# Editing a minibinder against a Mucilaginibacter PepSY-like protein

The starting design is an 84-residue minibinder that rests its second and third helices against a beta-lactamase-inhibitor-like, PepSY-like protein from Mucilaginibacter.

Target: MKILLMLALLCGLPYCLKAQDPTLGKTKEQIRALIKPNSGIKLSAGESSDTLSMDGGLQTVMYYKNNICYTSKSVMPLKYIDYVTKKMTADSYKKVSDSVWLTSSGKIKVEITVDKNRQQFFVKTSLAGAGNPD

Starting design: SNVFDPRILRLLIDIAKKGGKQALQMYTMALKEDPSEPMKEMFRDFLRAGKKKQLKKFGFGEDDLNDIADFVANNADFVLEAIN

Predicted structure:
Amino acid sequence: MKILLMLALLCGLPYCLKAQDPTLGKTKEQIRALIKPNSGIKLSAGESSDTLSMDGGLQTVMYYKNNICYTSKSVMPLKYIDYVTKKMTADSYKKVSDSVWLTSSGKIKVEITVDKNRQQFFVKTSLAGAGNPD
Amino acid sequence: SNVFDPRILRLLIDIAKKGGKQALQMYTMALKEDPSEPMKEMFRDFLRAGKKKQLKKFGFGEDDLNDIADFVANNADFVLEAIN
């Protein structure tokens, strides 16, 4: 059950935007170990980042420093943006600026940006810095 | 009360066997936790994008995608067990 939830979050499925962070603080090996060959999830492994993708236009890029995921970026078809933003509000995320949200703990920052030319939006999660919420 | 369509379950098992197991497990869990219309549409898009040949093999077309998504949402635990 936990492993399936982690996989869903890694691939940017929006039901997983509840207040738990799925990827931040995980090692590269922990994340890669979840993905089996021929699983419907394609892993493109890199030195400083990994990309997970699956059919339907969902993609997640994990960025690593010292082998630890410090930010992730999910790519989704733009038609889902209203659902995702409504889900974030329902799950107690706090909007602190036009494009930035915080988890209720204040520890995780989520930034949403739009690429109208590609008809996609991005959900970037990272550890919140020492700065104040907007 | 219970509507069982053995073709839908056979399709899902075939998807899991032929390289879609983890992706299908993820969508099934998503539909279990949030059986909303947007989540069902995400699952239908997954089927449209990569499973058209398998859909056709079992006699499904576009008009069946709603029934398939509903079946998974309503029977998620059974689906997870069957495709494991």

On binder helix 2, Q22 hydrogen-bonds to target S39 and the backbone of target L34 and K36, while M26 lies among target L7, A8, C11, I41 and M54. Binder helix 3 meets target Y83, Y80 and D55, and its D45 forms a salt bridge with target K79.

All structures and outcomes are computed rather than measured, so read each binding effect as a prediction. Each round edits the incumbent, the best binder so far.

## Round 1

Is the M26->I, G50->S variant likely to gain or lose affinity?

Prediction: Likely neither; affinity probably holds, and the incumbent stays.

Binder I26 keeps target L7 and M54 but trades A8, C11 and I41 for L13. The binder's loop residue S50 meets target D55 as binder A49 lets go. These exchanges may roughly balance.

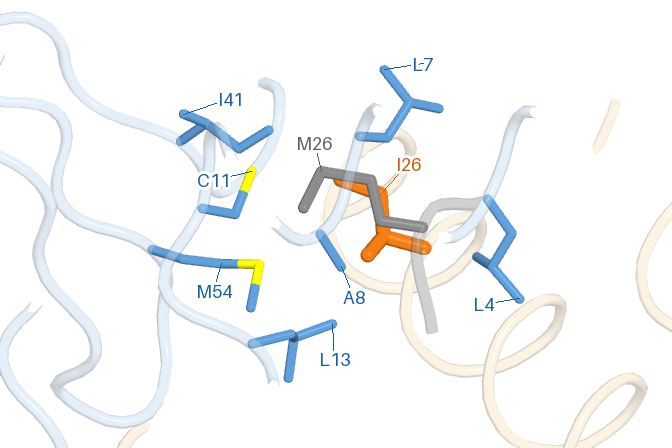
M26->I, with the old side chain gray, the new one orange, and target residues including L7, L13 and M54 blue. In every panel, a dashed line is a polar contact in that particular model; only those that persist from model to model count as bonds in the text.

## Round 2

Are K32->Y and E41->Y expected to weaken or strengthen the association?

Prediction: They weaken it greatly.

In the incumbent, K32 has no lasting target contact, and E41 only grazes target K79 and Y80. The variant cannot be placed reliably. Losing an acid near target K79 may matter, but such faint contacts explain little.

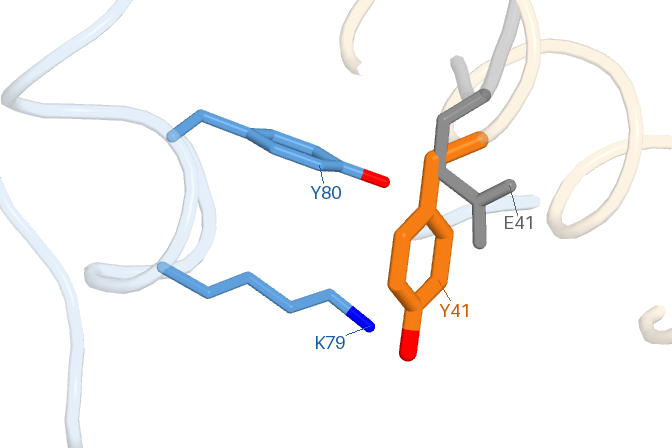
E41->Y beside target K79 and Y80.

## Round 3

Is modelled binding lower or higher after M26->E, F46->N and K51->F?

Prediction: Much lower.

Binder M26 sits in a hydrophobic patch, F46 rests against target D55, and K51 brushes that same aspartate. No dependable pose emerges after the edits. Burying a charge at position 26 is one plausible cost.

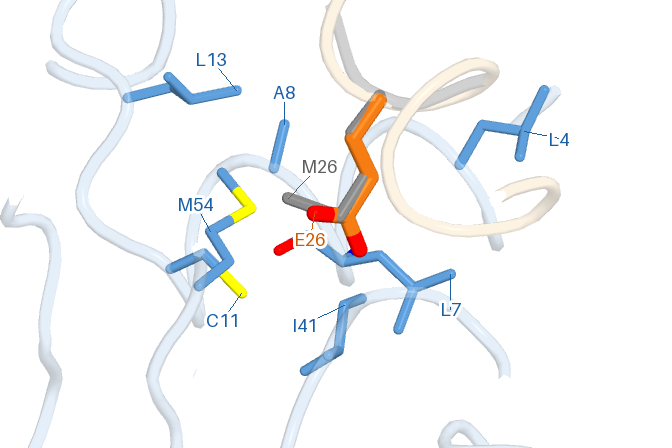
M26->E overlaid on the earlier pose, among target L7, C11, I41 and M54.

## Round 4

Is the K21->E, E33->Y variant expected to bind worse?

Prediction: No, about equally; the incumbent stays.

Binder K21 skims target S39, and E21 makes a backbone hydrogen bond there, which needs no particular side chain. Binder position 33 goes from no stable contact to brushing target M1. Both helix 2 side chains seem peripheral here.

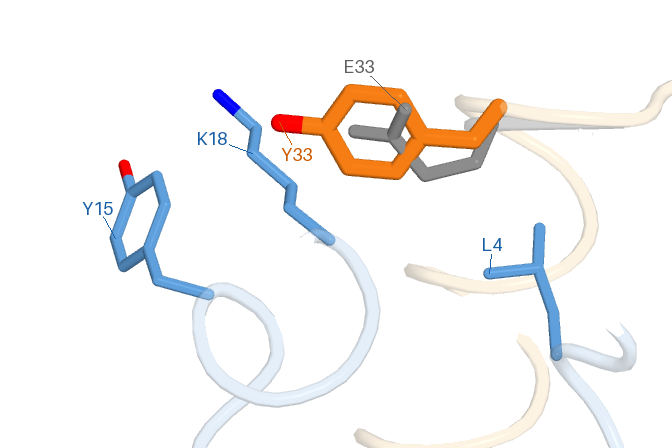
E33->Y with target L4, Y15 and K18.

## Round 5

Do S36->F and M39->Y disrupt the modelled association?

Prediction: Yes, severely.

Binder S36, in a loop, lightly touches target Y83, and M39 on helix 3 lies against it. The variant's placement is uncertain. Added aromatic rings may crowd that tyrosine.

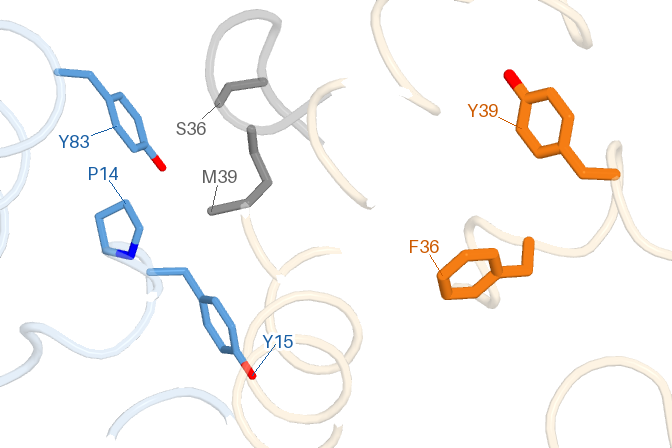
M39->Y and S36->F overlaid on the earlier pose, near target P14, Y15 and Y83.

## Round 6

Is affinity likely to rise or fall with Q22->N and D45->V?

Prediction: Likely to fall sharply.

The variant has no convincing pose. Asparagine may be too short for binder Q22's hydrogen bonds to target L34, K36 and S39, and valine cannot reproduce binder D45's polar bonds to target K79 and Y80. Either loss could be responsible.

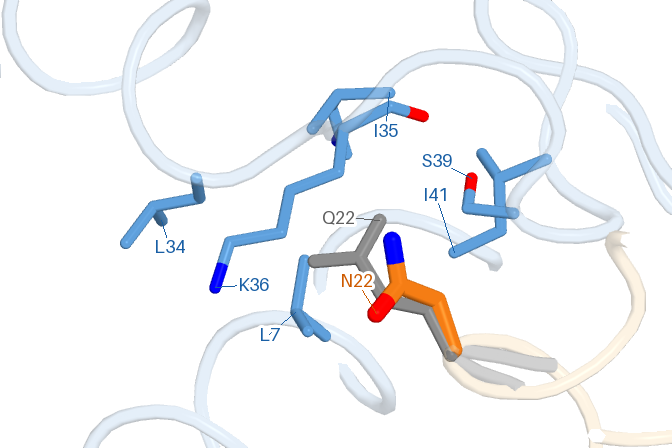
Q22->N overlaid on the earlier pose, beside target L34, K36 and S39.

## Round 7

Should D45->Y, F46->M and A49->D weaken or strengthen the computed association?

Prediction: They weaken it.

The pose shifts. Binder Y45 meets target G56, giving up the bonds to K79 and Y80, while binder M46 stays against target D55. Binder D49 hydrogen-bonds to the backbone of target G56 but brings a negative charge close to D55. Repulsion and the lost salt bridge may outweigh the gains.

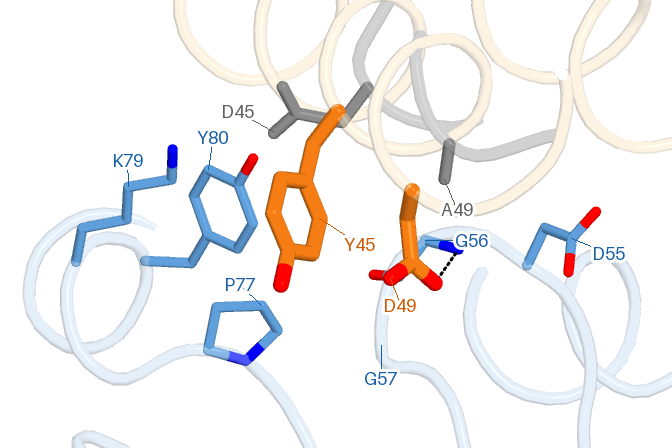
D45->Y and A49->D with target D55, G56, K79 and Y80.

## Round 8

Is predicted binding lower or higher after M26->F and K51->E?

Prediction: Lower.

Binder F26 keeps target L7 and M54, exchanging A8, C11 and I41 for L10 and L13. Binder position 51 loses its light touch on target D55. The rigid ring may fit poorly, and glutamate probably makes a worse neighbour for that aspartate.

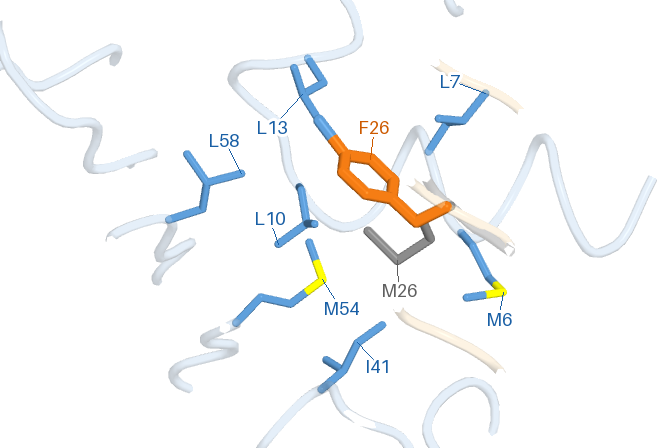
M26->F among target L7, L10, L13 and M54.

## Round 9

Is the Q22->W, E33->K variant predicted to bind worse?

Prediction: Yes, worse.

Binder W22 lies against target I3, K36 and S39 without glutamine's hydrogen bonds, and binder M26 loses target M54. Binder position 33, previously free, only grazes target Y15, L17 and K18. The missing bonds are a likely cost.

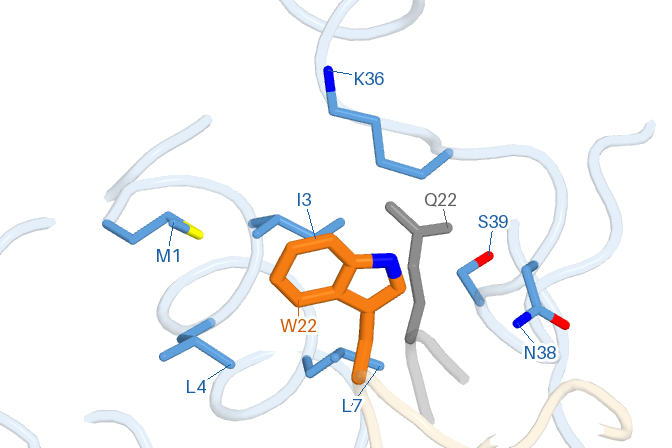
Q22->W beside target I3, K36 and S39.

## Round 10

Are E33->I and P38->I expected to disrupt the association?

Prediction: Yes, badly.

Binder E33 has no regular target partner, while P38 rests on target Y83. No trustworthy pose is found for the variant. Proline may help shape the start of helix 3, though its role is not isolated.

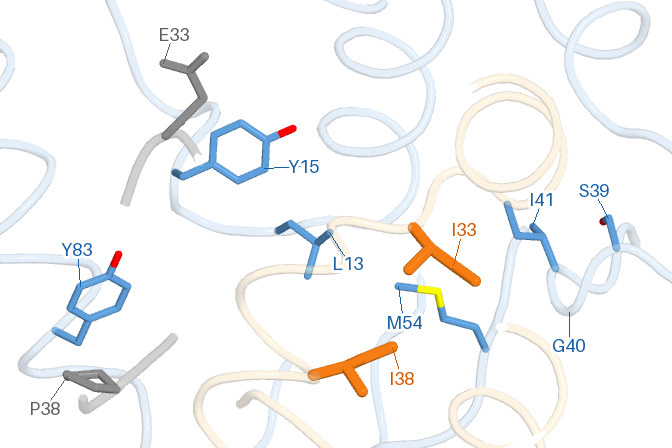
E33->I and P38->I overlaid on the earlier pose, with target L13, Y15 and Y83.

## Round 11

Is the A30->Y, D34->F variant likely to gain or lose affinity?

Prediction: Likely to lose it.

Where binder A30 skims target L13, tyrosine reaches C11, L13 and L58. Binder F34 replaces a hydrogen bond to target Y83 with packing against L13, Y83 and K87. The pose shifts, however, parting binder P38 from target Y83 and binder D45 from target K79 and Y80. The added bulk seems to displace helix 3.

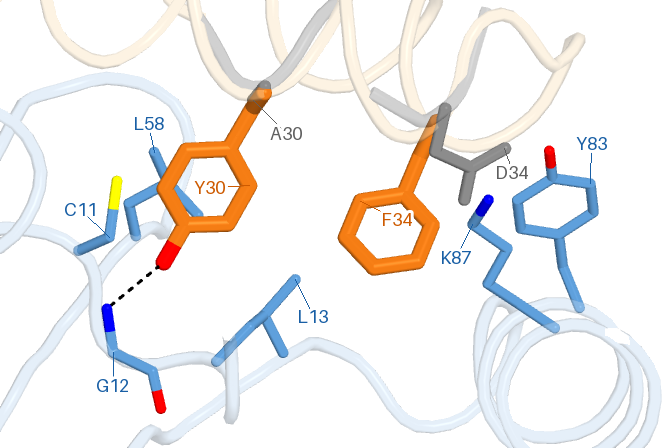
D34->F and A30->Y near target L13, L58, Y83 and K87, with the old binder overlaid on the new pose.

## Round 12

Do Q22->E and K32->E weaken or strengthen the modelled association?

Prediction: They weaken it.

Binder E22 touches target M6 and S39 but loses glutamine's hydrogen bonds, while binder position 32 remains unengaged. Glutamate's side chain cannot donate hydrogen bonds to backbone carbonyls, which may explain the decline.

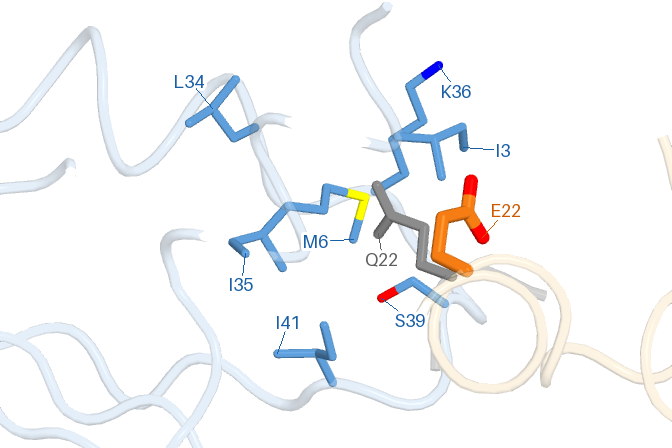
Q22->E with target M6, L34, K36 and S39.

## Round 13

Is computed binding lower or higher after K21->Y and E41->R?

Prediction: Far lower.

Binder K21 only brushes target S39, as binder E41 does target K79 and Y80. The variant's pose is unresolved. Arginine might repel target K79, but the contacts offer no firm explanation.

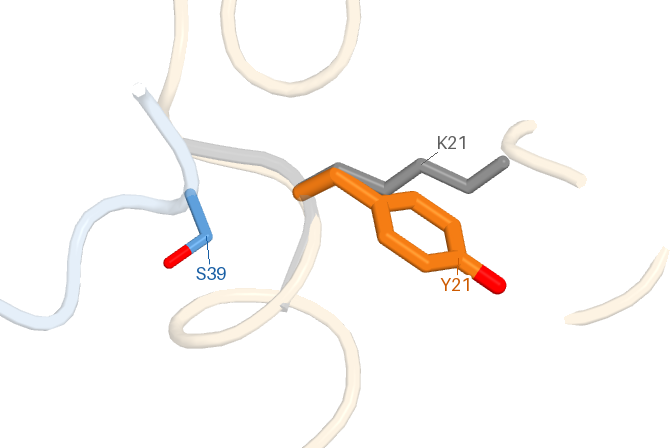
K21->Y overlaid on the earlier pose, beside target S39.

## Round 14

Is the M29->Y, F46->W variant expected to bind worse?

Prediction: No, better. It becomes the incumbent.

Binder M29 rests on target L4, whereas Y29 covers target M1, L4 and L5. Binder W46 keeps the contact with target D55, and binder M42 gains target L13. Broader aromatic surfaces may improve packing, though neither edit can claim sole credit.

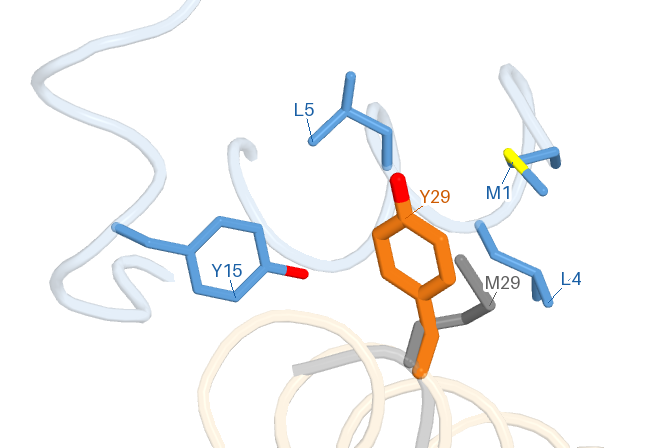
M29->Y with target M1, L4, L5 and Y15.

## Round 15

Do K21->L and W46->K disrupt the predicted association?

Prediction: Yes, severely.

Binder K21 grazes target S39 and binder W46 lies against target D55, but the variant has no reliable placement. Although lysine could in principle pair with aspartate, position 46 may need a ring for packing or for the binder's own fold.

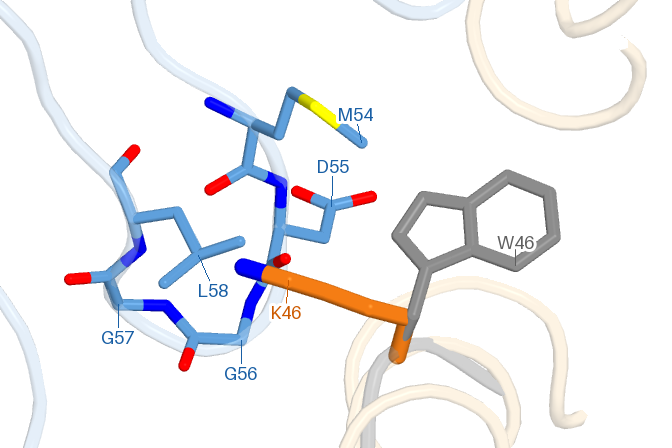
W46->K overlaid on the earlier pose, near target M54, D55 and L58.

## Round 16

Is affinity likely to rise or fall with G20->Q, M26->I and Y27->F?

Prediction: Likely to rise. All three edits carry forward.

Binder I26 retains methionine's current partners, F27 stays on target L13 and M54, and binder Q20 adds a faint touch on target D55. Elsewhere, binder G19 gains a backbone hydrogen bond with target S39, and binder K51 a salt bridge with target D55. Replacing glycine may steady helix 2, and removing the hydroxyl may suit position 27's nonpolar neighbours.

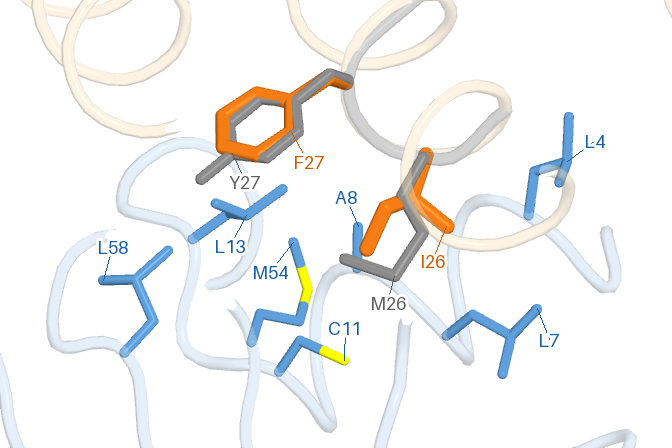
M26->I and Y27->F among target L7, C11, L13 and M54.

## Round 17

Should A30->M, S36->L and M39->Q weaken or strengthen the modelled association?

Prediction: They weaken it.

Binder M30 presses on target C11 and Y15, where alanine makes only glancing contacts. Binder Q39 leaves target Y15 to hydrogen-bond with Y83, which binder position 36 no longer brushes. Binder I26 loses target A8 and C11, and binder Y29 loses target L4, suggesting that bulk at position 30 disturbs neighbouring packing.

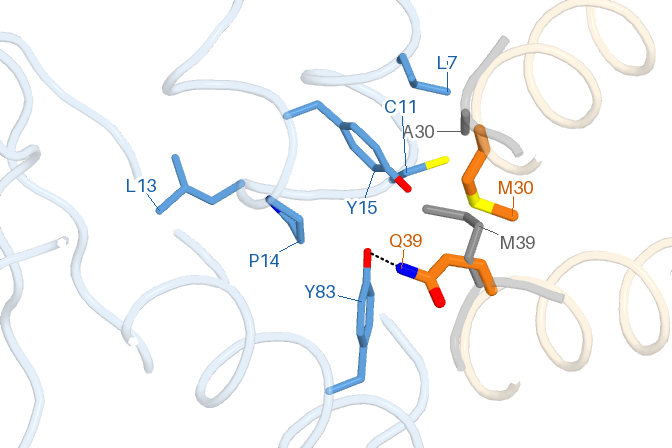
A30->M and M39->Q with target C11, Y15 and Y83.

## Round 18

Is predicted binding lower or higher after I26->L and D34->V?

Prediction: Lower.

Binder L26 loses target A8 and L13. Binder V34 touches target L17 but gives up aspartate's hydrogen bond to target Y83 and salt bridge with K87. Altered branching and lost polar bonds may both contribute.

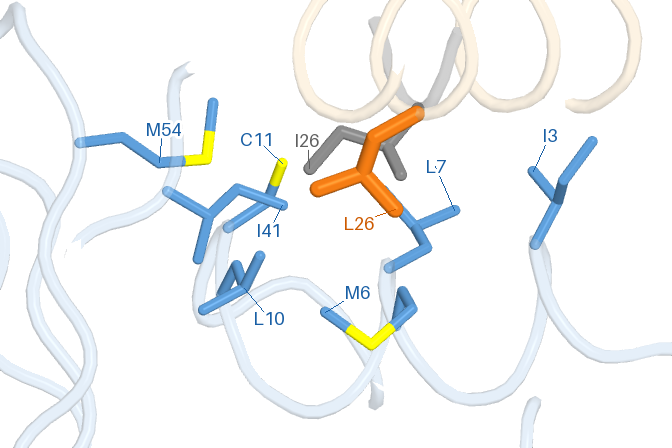
I26->L among target L7, C11 and M54.

## Round 19

Is the K21->I, I26->A variant expected to bind worse?

Prediction: No, better. It becomes the incumbent.

Binder I21 turns a glancing contact with target S39 into a backbone hydrogen bond. Binder A26 keeps target L7 and A8 while releasing C11, L13 and M54. Meanwhile, binder A30, M39 and L80 gain target L13, P14 and L4, respectively. A smaller side chain may let the surrounding surfaces settle together, though the edits are not separated.

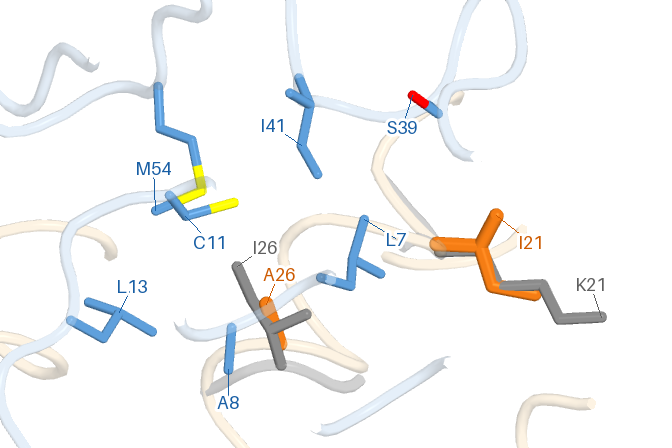
I26->A and K21->I with target L7, A8, L13 and S39.

## The best design

Final sequence: SNVFDPRILRLLIDIAKKGQIQALQAFTYALKEDPSEPMKEMFRDWLRAGKKKQLKKFGFGEDDLNDIADFVANNADFVLEAIN

The round 19 design is the overall best and is predicted to bind far better than the start, with a confidently modelled interface. It carries G20->Q, K21->I, M26->A, Y27->F, M29->Y and F46->W.

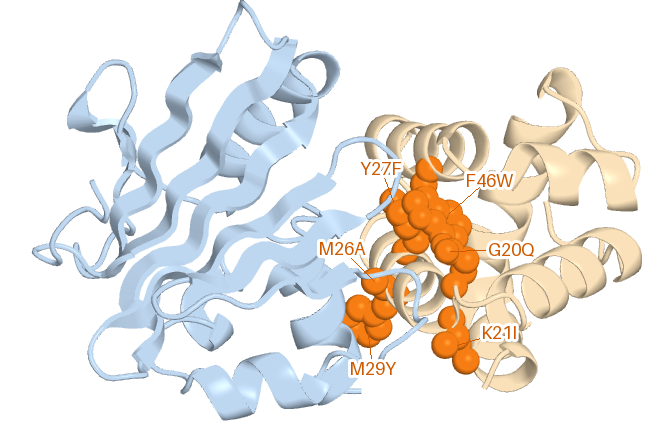
The final complex, with the target pale blue, the binder pale orange, and side chains that differ from the start as orange spheres.

## What this target wants

Every round combines edits, so preferences at single positions are inferences. The predictions favor keeping the polar anchors: binder Q22 and the nearby backbone against the target loop around S39, binder D34 against target Y83 and K87, binder E41 and D45 by target K79, and binder K51 by target D55.

For the hydrophobic surface around target L4, L7, L13 and M54, they favor a compact nonpolar residue at binder position 26, alanine at 30, and aromatic rings at 27 and 29. On binder helix 3, they favor P38 and M39 against target Y83, and tryptophan at 46 against target D55.

They disfavor replacing binder Q22 or the anchoring acids, removing the ring at 46, adding bulk at 30, and placing negative charge in the hydrophobic patch or beside target D55.